Nanobody design against a fluoroacetyl-CoA-specific thioesterase-like protein

This site asks a binder to cover exposed hydrophobic side chains on β-strands while accommodating the arginines and carboxylates beside them, which are costly to take out of water. The target is a fluoroacetyl-CoA-specific thioesterase-like domain-containing protein from the Nitrospinae/Tectomicrobia group, and the binder is a 118-residue nanobody.

Target sequence: MGIEDIPGGAEGAYTVTVAEEHVPPHLRGTNAEVVSTPDLVRFMELACFGAIEPYLAPDFTSVGTVVHLKHLAGTPTGMRLEARARLVERDRRRFVFEAEIFDEEEKVAEGRHERFAVPRERSNEKLAGKIAKVRGRA

Starting nanobody: QVKLEESGGGLVQAGGSLRLSCAASGSTSDLLTMGWFRQAPGKEREFVADISILFDYAYYADSVKGRFTIYRDNYKNTVYLQMNSLKPEDTAVYYCNARLIGSTEHYWGQGTQVTVSS

In silico complex, binder last:
Amino acid sequence: MGIEDIPGGAEGAYTVTVAEEHVPPHLRGTNAEVVSTPDLVRFMELACFGAIEPYLAPDFTSVGTVVHLKHLAGTPTGMRLEARARLVERDRRRFVFEAEIFDEEEKVAEGRHERFAVPRERSNEKLAGKIAKVRGRA
Amino acid sequence: QVKLEESGGGLVQAGGSLRLSCAASGSTSDLLTMGWFRQAPGKEREFVADISILFDYAYYADSVKGRFTIYRDNYKNTVYLQMNSLKPEDTAVYYCNARLIGSTEHYWGQGTQVTVSS
Repeated sequence: MGIEDIPGGAEGAYTVTVAEEHVPPHLRGTNAEVVSTPDLVRFMELACFGAIEPYLAPDFTSVGTVVHLKHLAGTPTGMRLEARARLVERDRRRFVFEAEIFDEEEKVAEGRHERFAVPRERSNEKLAGKIAKVRGRA
Repeated sequence: QVKLEESGGGLVQAGGSLRLSCAASGSTSDLLTMGWFRQAPGKEREFVADISILFDYAYYADSVKGRFTIYRDNYKNTVYLQMNSLKPEDTAVYYCNARLIGSTEHYWGQGTQVTVSS
């Protein structure tokens, strides 16, 4: 009955120190260099990925399908962030996570994320067609 | 918002084959999966197989692996279930099922009867 060996409430975390590469281009060089919302989304995804990847069969991984994130506060360069995720629902290959991100002072984001387990090697004719079009450029 | 139309059920002798089809219409741009569940009399509805529309791969219940094949038409929102080596235990109403990205809702067809005589 599908992948049933993932523990209920599986947890993941991702820690990073905010660096210049995480600052939106339009804020770089200003006195308001803070981590971008898209990077917080990426950090949330990494925490969610880490929560279930160790439990998936070696020929499977997961890909994101839905992201919802509230950016609650800014975090400057040099400060550490920790994204924390927990699995709250699963339906065969569909996984739903709740996540929070904290800096050294406060919670700075919260969200929900969905991932779907997929084989690492898969036939996908639509994608193959797009790749061939790019490679052929005729 | 998604409508599912099924066909292909019937009566067949054990060892025989049938092909079910299910066409999706309506708001289909965010289909995640399409597939089949079945329900025998007095039993709970159980998963049979689905195909990820988004990721283009099939997934099967253990009880049907090697005997059933699910596939889709590349140009339509239609999925097919090829059922080979049918057994009396496969007798059930087969329901087409669809899921959308980010939705908790299941969309169901009307069901089609498959009867496998011994």

Every structure here is predicted, and every binding outcome is computed from those models rather than measured. Numbering is sequential along each chain and follows no antibody scheme. Substitutions are always in the binder, and each mutant is compared with the parent sequence, the best design up to that point.

Asp50→Glu/Leu54→Ser/Asp56→Asn is likely detrimental to predicted binding relative to the parent sequence. In the parent's CDR2, Asp50 forms a salt bridge with target Arg93, Leu54 grazes the surface, and Asp56 hydrogen-bonds to the backbone of target Glu125. The mutant has no reliable pose, so the loss cannot be traced to any contact.

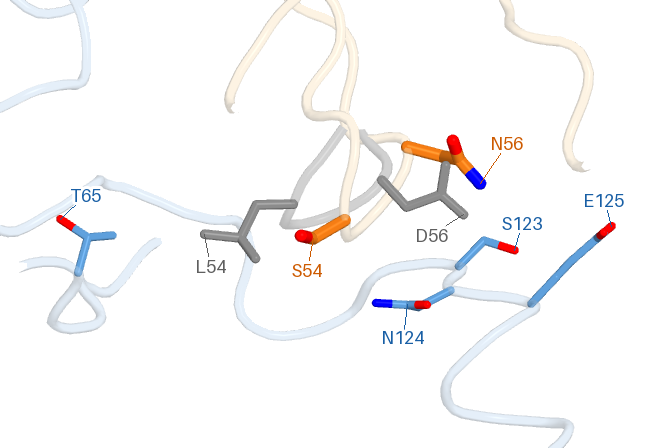
Asp56→Asn and Leu54→Ser are laid onto the parent's pose near target Thr65, Ser123, Asn124 and Glu125, with old side chains gray, new ones orange and target residues blue. In every panel, a dashed line is a polar contact in that particular model; the text goes by what most predictions agree on, which may be fewer bonds.

Thr104→Ser gives a binder predicted to be much tighter than the parent sequence, and it is carried forward. In CDR3, threonine only brushes target Arg94, whereas serine hydrogen-bonds to target Glu89. Binder His106 also gains a hydrogen bond to target Asp91. Dropping the methyl group plausibly frees the hydroxyl and its loop to settle against these carboxylates.

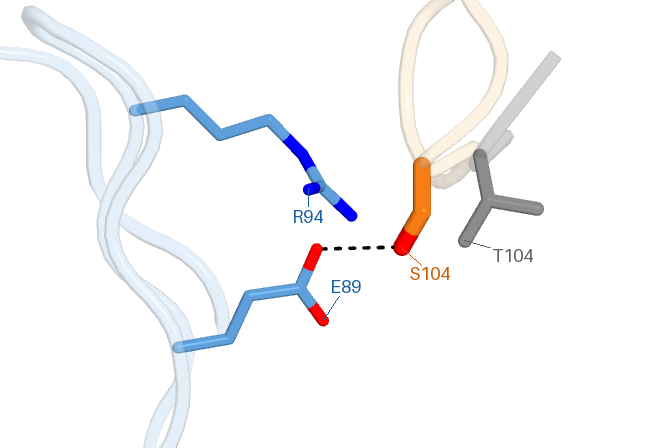
Thr104→Ser is shown with target Glu89 and Arg94.

Tyr59→Gly brings a large decline in predicted affinity. The CDR2 tyrosine lies against target Met1, Phe60 and Arg93, while glycine hardly reaches Arg93. Binder Tyr57 also rearranges, gaining some contacts but losing target Phe116 and the Ala117 backbone, which suggests that Tyr59 both covers the target and steadies its neighbor.

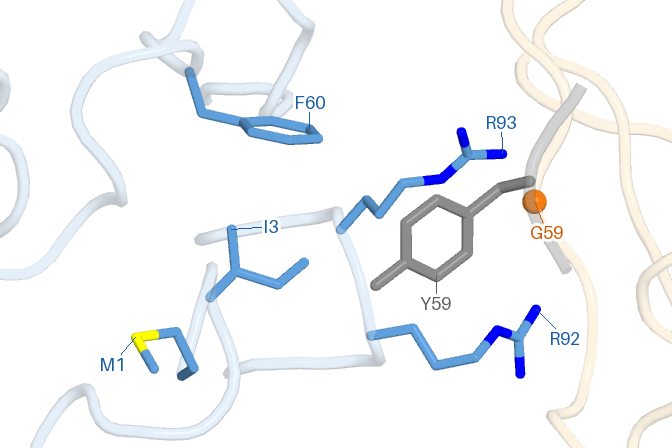
Tyr59→Gly is shown with target Met1, Ile3, Phe60, Arg92 and Arg93.

I'd call Ser29→Asp/Arg99→Leu a predicted winner for binding, and both substitutions are kept. Position 29 in CDR1 has no stable target contact before or after. Arg99 in CDR3 pairs with target Asp91 but sits near the like charge of target Arg94. Leucine only skims this patch, while binder Ser104 gains a hydrogen bond to Arg94 and binder Ser52 meets target Phe116. Relief of repulsion may outweigh the lost salt bridge, though neither substitution is tested alone.

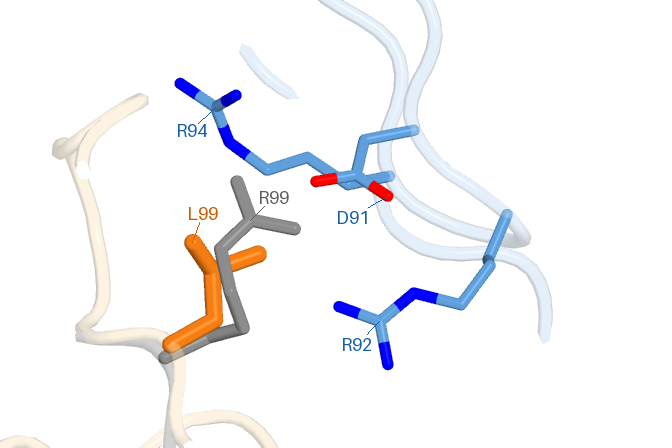
Arg99→Leu is shown with target Asp91, Arg92 and Arg94.

Thr33→Tyr/Asp56→Asn/Ser104→Phe is expected to lower affinity sharply. In the parent, Thr33 rests on target Phe116, Asp56 makes only glancing contact, and Ser104 bonds to target Glu89 and Arg94. Phenylalanine lacks serine's hydroxyl, and either new ring could crowd the interface, but there is no dependable pose to confirm this.

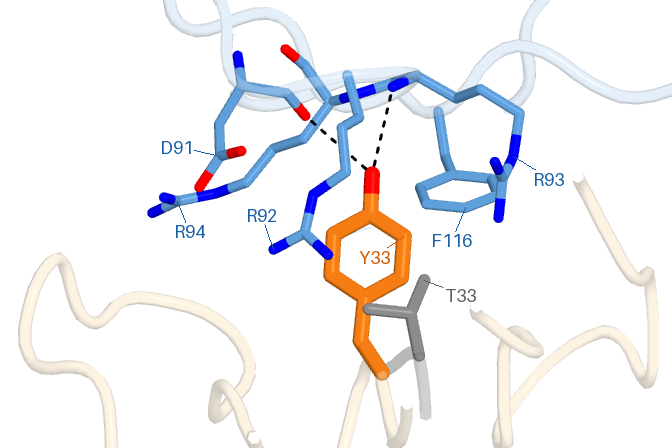
Thr33→Tyr is shown with target Asp91 through Arg94 and Phe116.

The Ser103→Thr mutant is predicted to associate about as readily as the parent sequence, which stays in place. A light touch on target Arg94 becomes a backbone hydrogen bond, a change that brings no evident advantage.

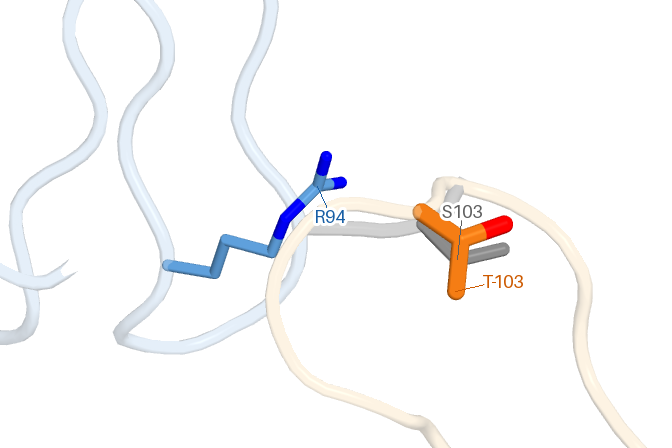
Ser103→Thr is shown with target Arg94.

Phe55→Ile/Asp56→Asn/Ser104→Pro is predicted to be strongly detrimental to binding. Binder Phe55 spans target Val63, Thr65, Phe116 and Val118, whereas isoleucine meets only Val118 and Arg122. Proline gives up the hydrogen bonds to target Glu89 and Arg94, and position 56 stays peripheral. Binder Tyr57 also loses contacts, so the damage probably involves both CDR2 and CDR3.

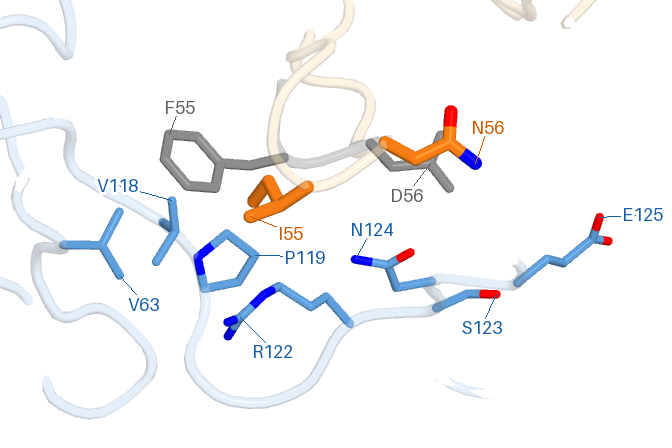
Phe55→Ile and Asp56→Asn are shown with target Val63, Val118, Pro119 and Arg122 through Glu125.

Leu99→Phe/His106→Asp gives a binder modelled as much looser than the parent sequence. Phenylalanine presses on target Arg94, which leucine only skims. Aspartate gains a salt bridge to target Arg92 but replaces the hydrogen bond to target Asp91 with a nearby like charge. Binder Ser104 loses its bonds to target Glu89 and Arg94, so the new contacts seem to cost a better polar network.

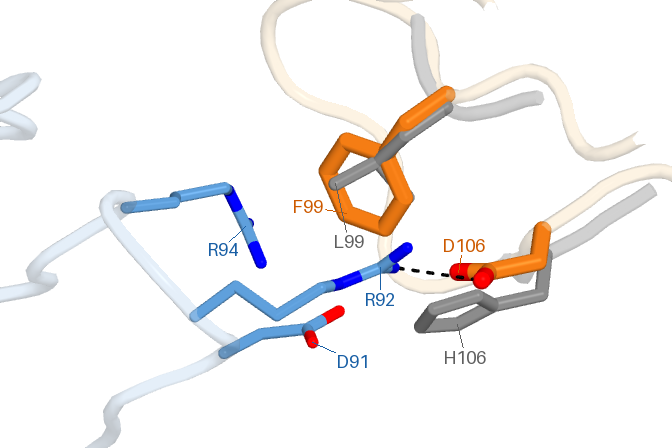
His106→Asp and Leu99→Phe are shown with target Asp91, Arg92 and Arg94.

Tyr59→Asn marks a decline in computed affinity. Asparagine still lies against target Arg93 but loses the tyrosine's contacts with target Ile3 and Phe60, presumably leaving that hydrophobic surface less well covered.

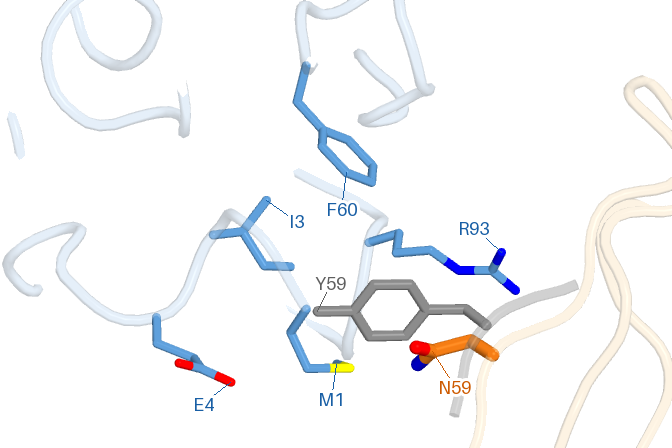
Tyr59→Asn is shown with target Met1, Ile3, Glu4, Phe60 and Arg93.

I'd call Tyr57→Asp a predicted loser for binding. The tyrosine covers target Arg93, Phe116, Val118 and Pro119 and hydrogen-bonds to Arg93 and the Ala117 backbone. Aspartate keeps the Pro119 contact and forms a salt bridge with Arg93, which apparently cannot replace a side chain that both packs and hydrogen-bonds.

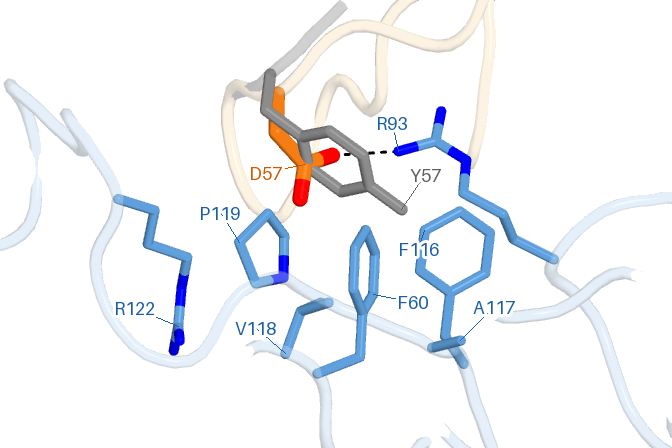
Tyr57→Asp is shown with target Phe60, Arg93, Phe116 through Pro119 and Arg122.

Leu32→Ile/Asp50→Ala/Asp56→Pro is expected to lower affinity greatly. The parent's Leu32 sits on target Phe116, and its Asp50 pairs with target Arg92 and Arg93. Alanine removes that charge, while β-branching at 32 and proline at the lightly engaged position 56 could distort the loops. With no trustworthy pose, these remain possibilities.

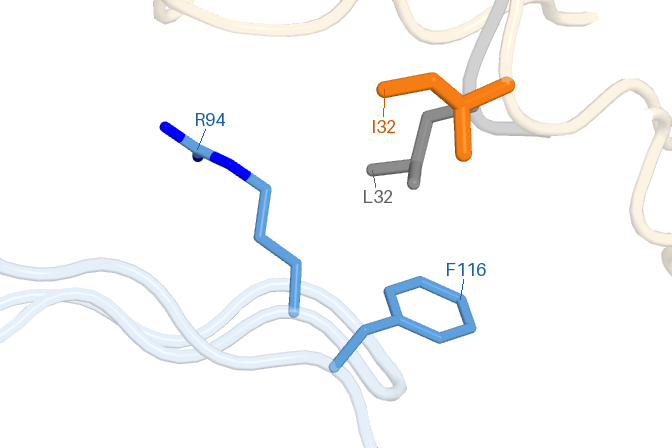
Leu32→Ile is laid onto the parent's pose beside target Arg94 and Phe116.

The Leu32→Phe/Leu99→Ile/His106→Thr mutant is predicted to associate far less readily than the parent sequence. It cannot be placed on the target with confidence. A ring at 32 may crowd target Phe116, and threonine may be too short to reach target Asp91 as histidine does. Leu99 has little contact to lose, but its replacement could also contribute.

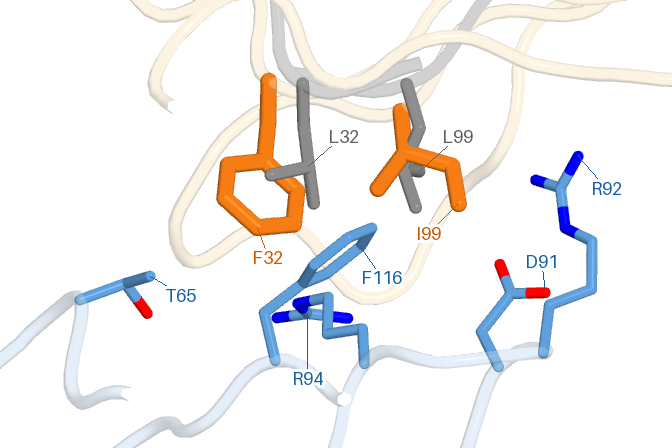
Leu32→Phe and Leu99→Ile are shown with target Thr65, Asp91, Arg92, Arg94 and Phe116.

Leu99→Tyr/Ser104→Tyr is likely very detrimental to modelled binding. Large rings replace a leucine that scarcely meets the target and a serine bonded to target Glu89 and Arg94. No reliable pose emerges, so crowding around CDR3 is only an inference.

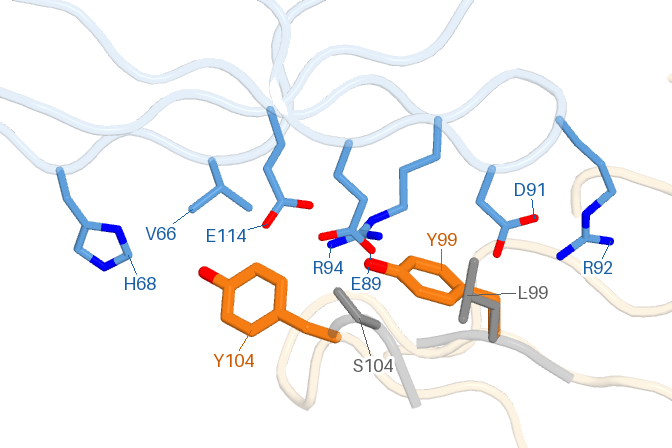
Ser104→Tyr and Leu99→Tyr are laid onto the parent's pose near target Glu89, Asp91, Arg92, Arg94 and Glu114.

Leu32→Gln/Phe55→Met yields a binder predicted to be much looser than the parent sequence. Glutamine still touches target Phe116, but with a more polar side chain. Methionine keeps target Val118 and loses Val63, Thr65 and Phe116. Either change could weaken hydrophobic packing on the strands.

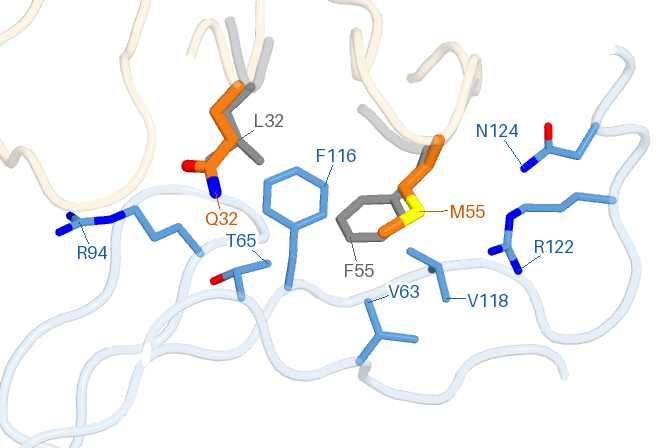
Phe55→Met and Leu32→Gln are shown with target Val63, Thr65, Arg94, Phe116 and Val118.

Asp50→Leu/Ser103→Asp brings a steep decline in predicted affinity. Leucine cannot form the aspartate's salt bridges with target Arg92 and Arg93, while the parent's Ser103 only brushes target Arg94. The lost charge pairing is the more obvious suspect, but the pose is uncertain and the substitutions are not separated.

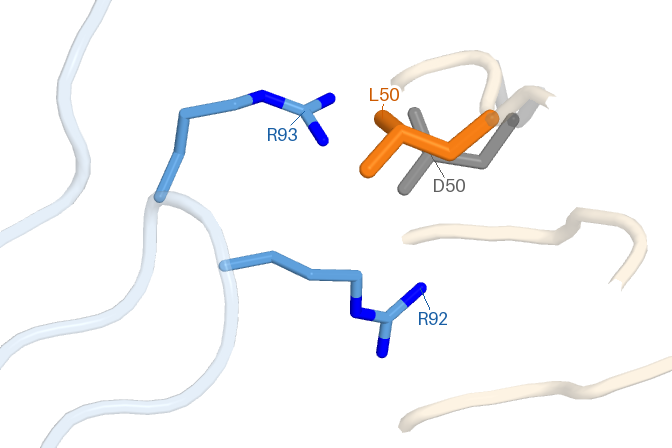
Asp50→Leu is laid onto the parent's pose beside target Arg92 and Arg93.

I'd call Phe55→Leu/Tyr59→Phe a loser for predicted binding by a wide margin. Leucine keeps target Val118 and gains a backbone hydrogen bond to Asn124, but leaves Val63, Thr65 and Phe116. Phenylalanine at 59 retains only target Arg93. Binder Tyr57 loses its hydrogen bonds and its contact with target Phe116, suggesting that these CDR2 aromatics fit as a unit.

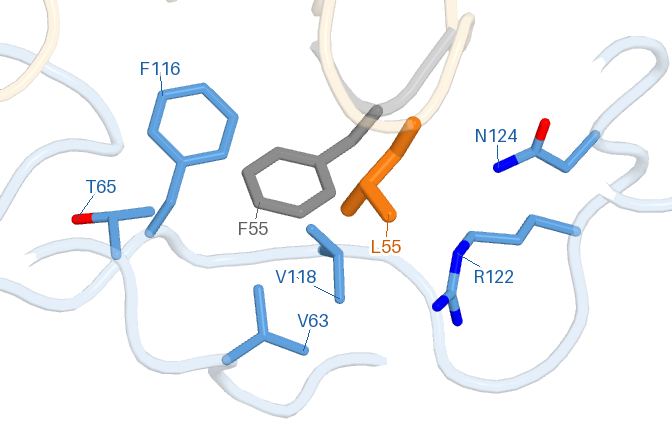
Phe55→Leu is shown with target Val63, Thr65, Phe116, Val118, Arg122 and Asn124.

Met34→Ile/Ser52→Ala/Ile53→Val is expected to raise affinity, and all three are carried forward. Positions 34 and 53 have no persistent target contact in either form, while alanine, like serine, rests on target Phe116. Binder Thr33 gains a hydrogen bond to target Arg92, and binder Phe55 a backbone hydrogen bond to target Arg122. A less polar neighbor may suit Phe116, or internal repacking may reposition the loops, so no single substitution earns the credit.

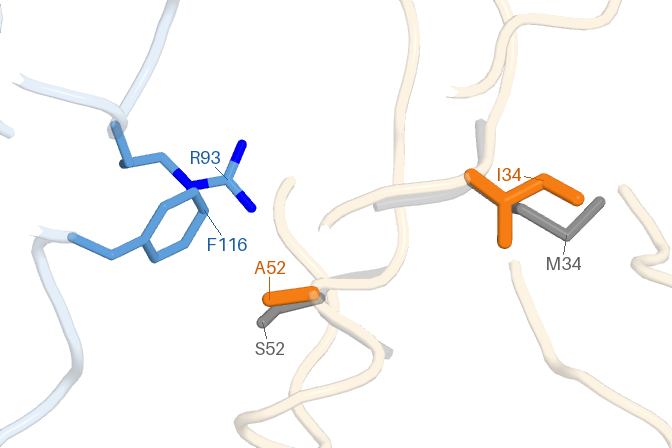
Ser52→Ala and Met34→Ile are shown with target Arg93 and Phe116.

The Tyr59→Asp mutant is predicted to associate less readily than the parent sequence. Aspartate stays against target Arg93 and adds a salt bridge to Arg92, but loses Phe60. Binder Thr33 and Phe37 lose their own contacts with Arg92, and binder Phe55 its bond to target Arg122, so the new ion pair seems to displace more than it supplies.

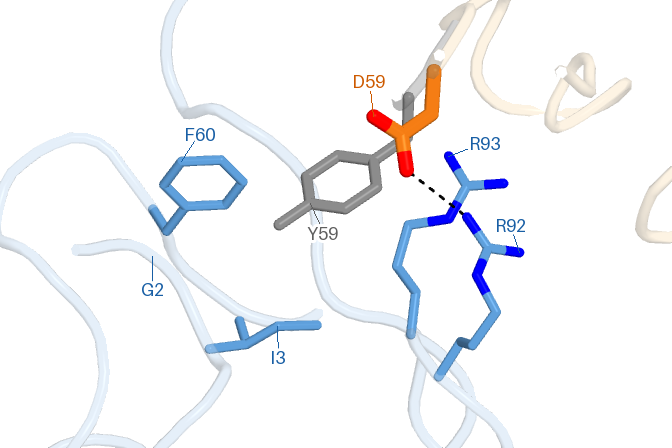
Tyr59→Asp is shown with target Gly2, Ile3, Phe60, Arg92 and Arg93.

The best design overall carries Ser29→Asp/Met34→Ile/Ser52→Ala/Ile53→Val/Arg99→Leu/Thr104→Ser. It is predicted to bind far better than the starting nanobody, with a confidently modelled interface.

Final nanobody: QVKLEESGGGLVQAGGSLRLSCAASGSTDDLLTIGWFRQAPGKEREFVADIAVLFDYAYYADSVKGRFTIYRDNYKNTVYLQMNSLKPEDTAVYYCNALLIGSSEHYWGQGTQVTVSS

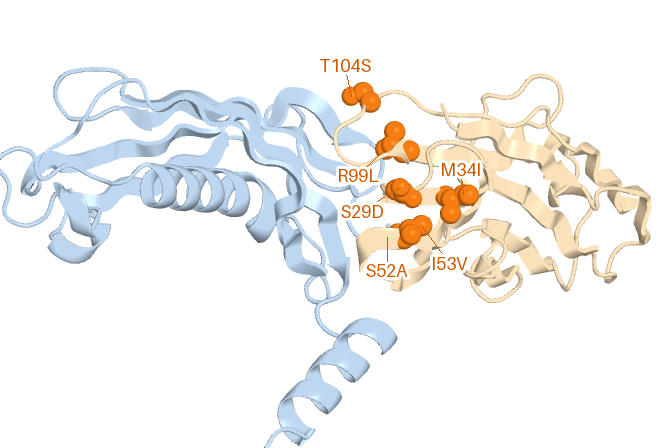
The whole final complex is shown with the target pale blue, the binder pale orange and side chains that differ from the start as orange spheres.

The predictions favor a binder that covers the target's hydrophobic patch with CDR2 aromatics: Phe55 over target Val63, Thr65, Phe116 and Val118, Tyr57 reaching from target Arg93 to the Ala117 backbone, and Tyr59 against target Phe60 and Arg93. Binder Leu32, Thr33 and Ala52 complete the packing around Phe116. Single substitutions support both tyrosines, while the case for Phe55 rests on combined mutants.

On the charged side, the models favor binder Asp50 paired with target Arg92 and Arg93, with framework Phe37 and Phe47 against Arg92. In CDR3 they favor a small hydroxyl side chain at 104 for target Glu89 and Arg94, the clearest isolated gain. Combined mutants also point to histidine at 106 for target Asp91 and an uncharged leucine at 99. The predictions argue against trading the tyrosines for salt bridges and, less directly, against removing the charge at 50, putting an acid beside target Asp91, or adding bulky rings at 99 or 104.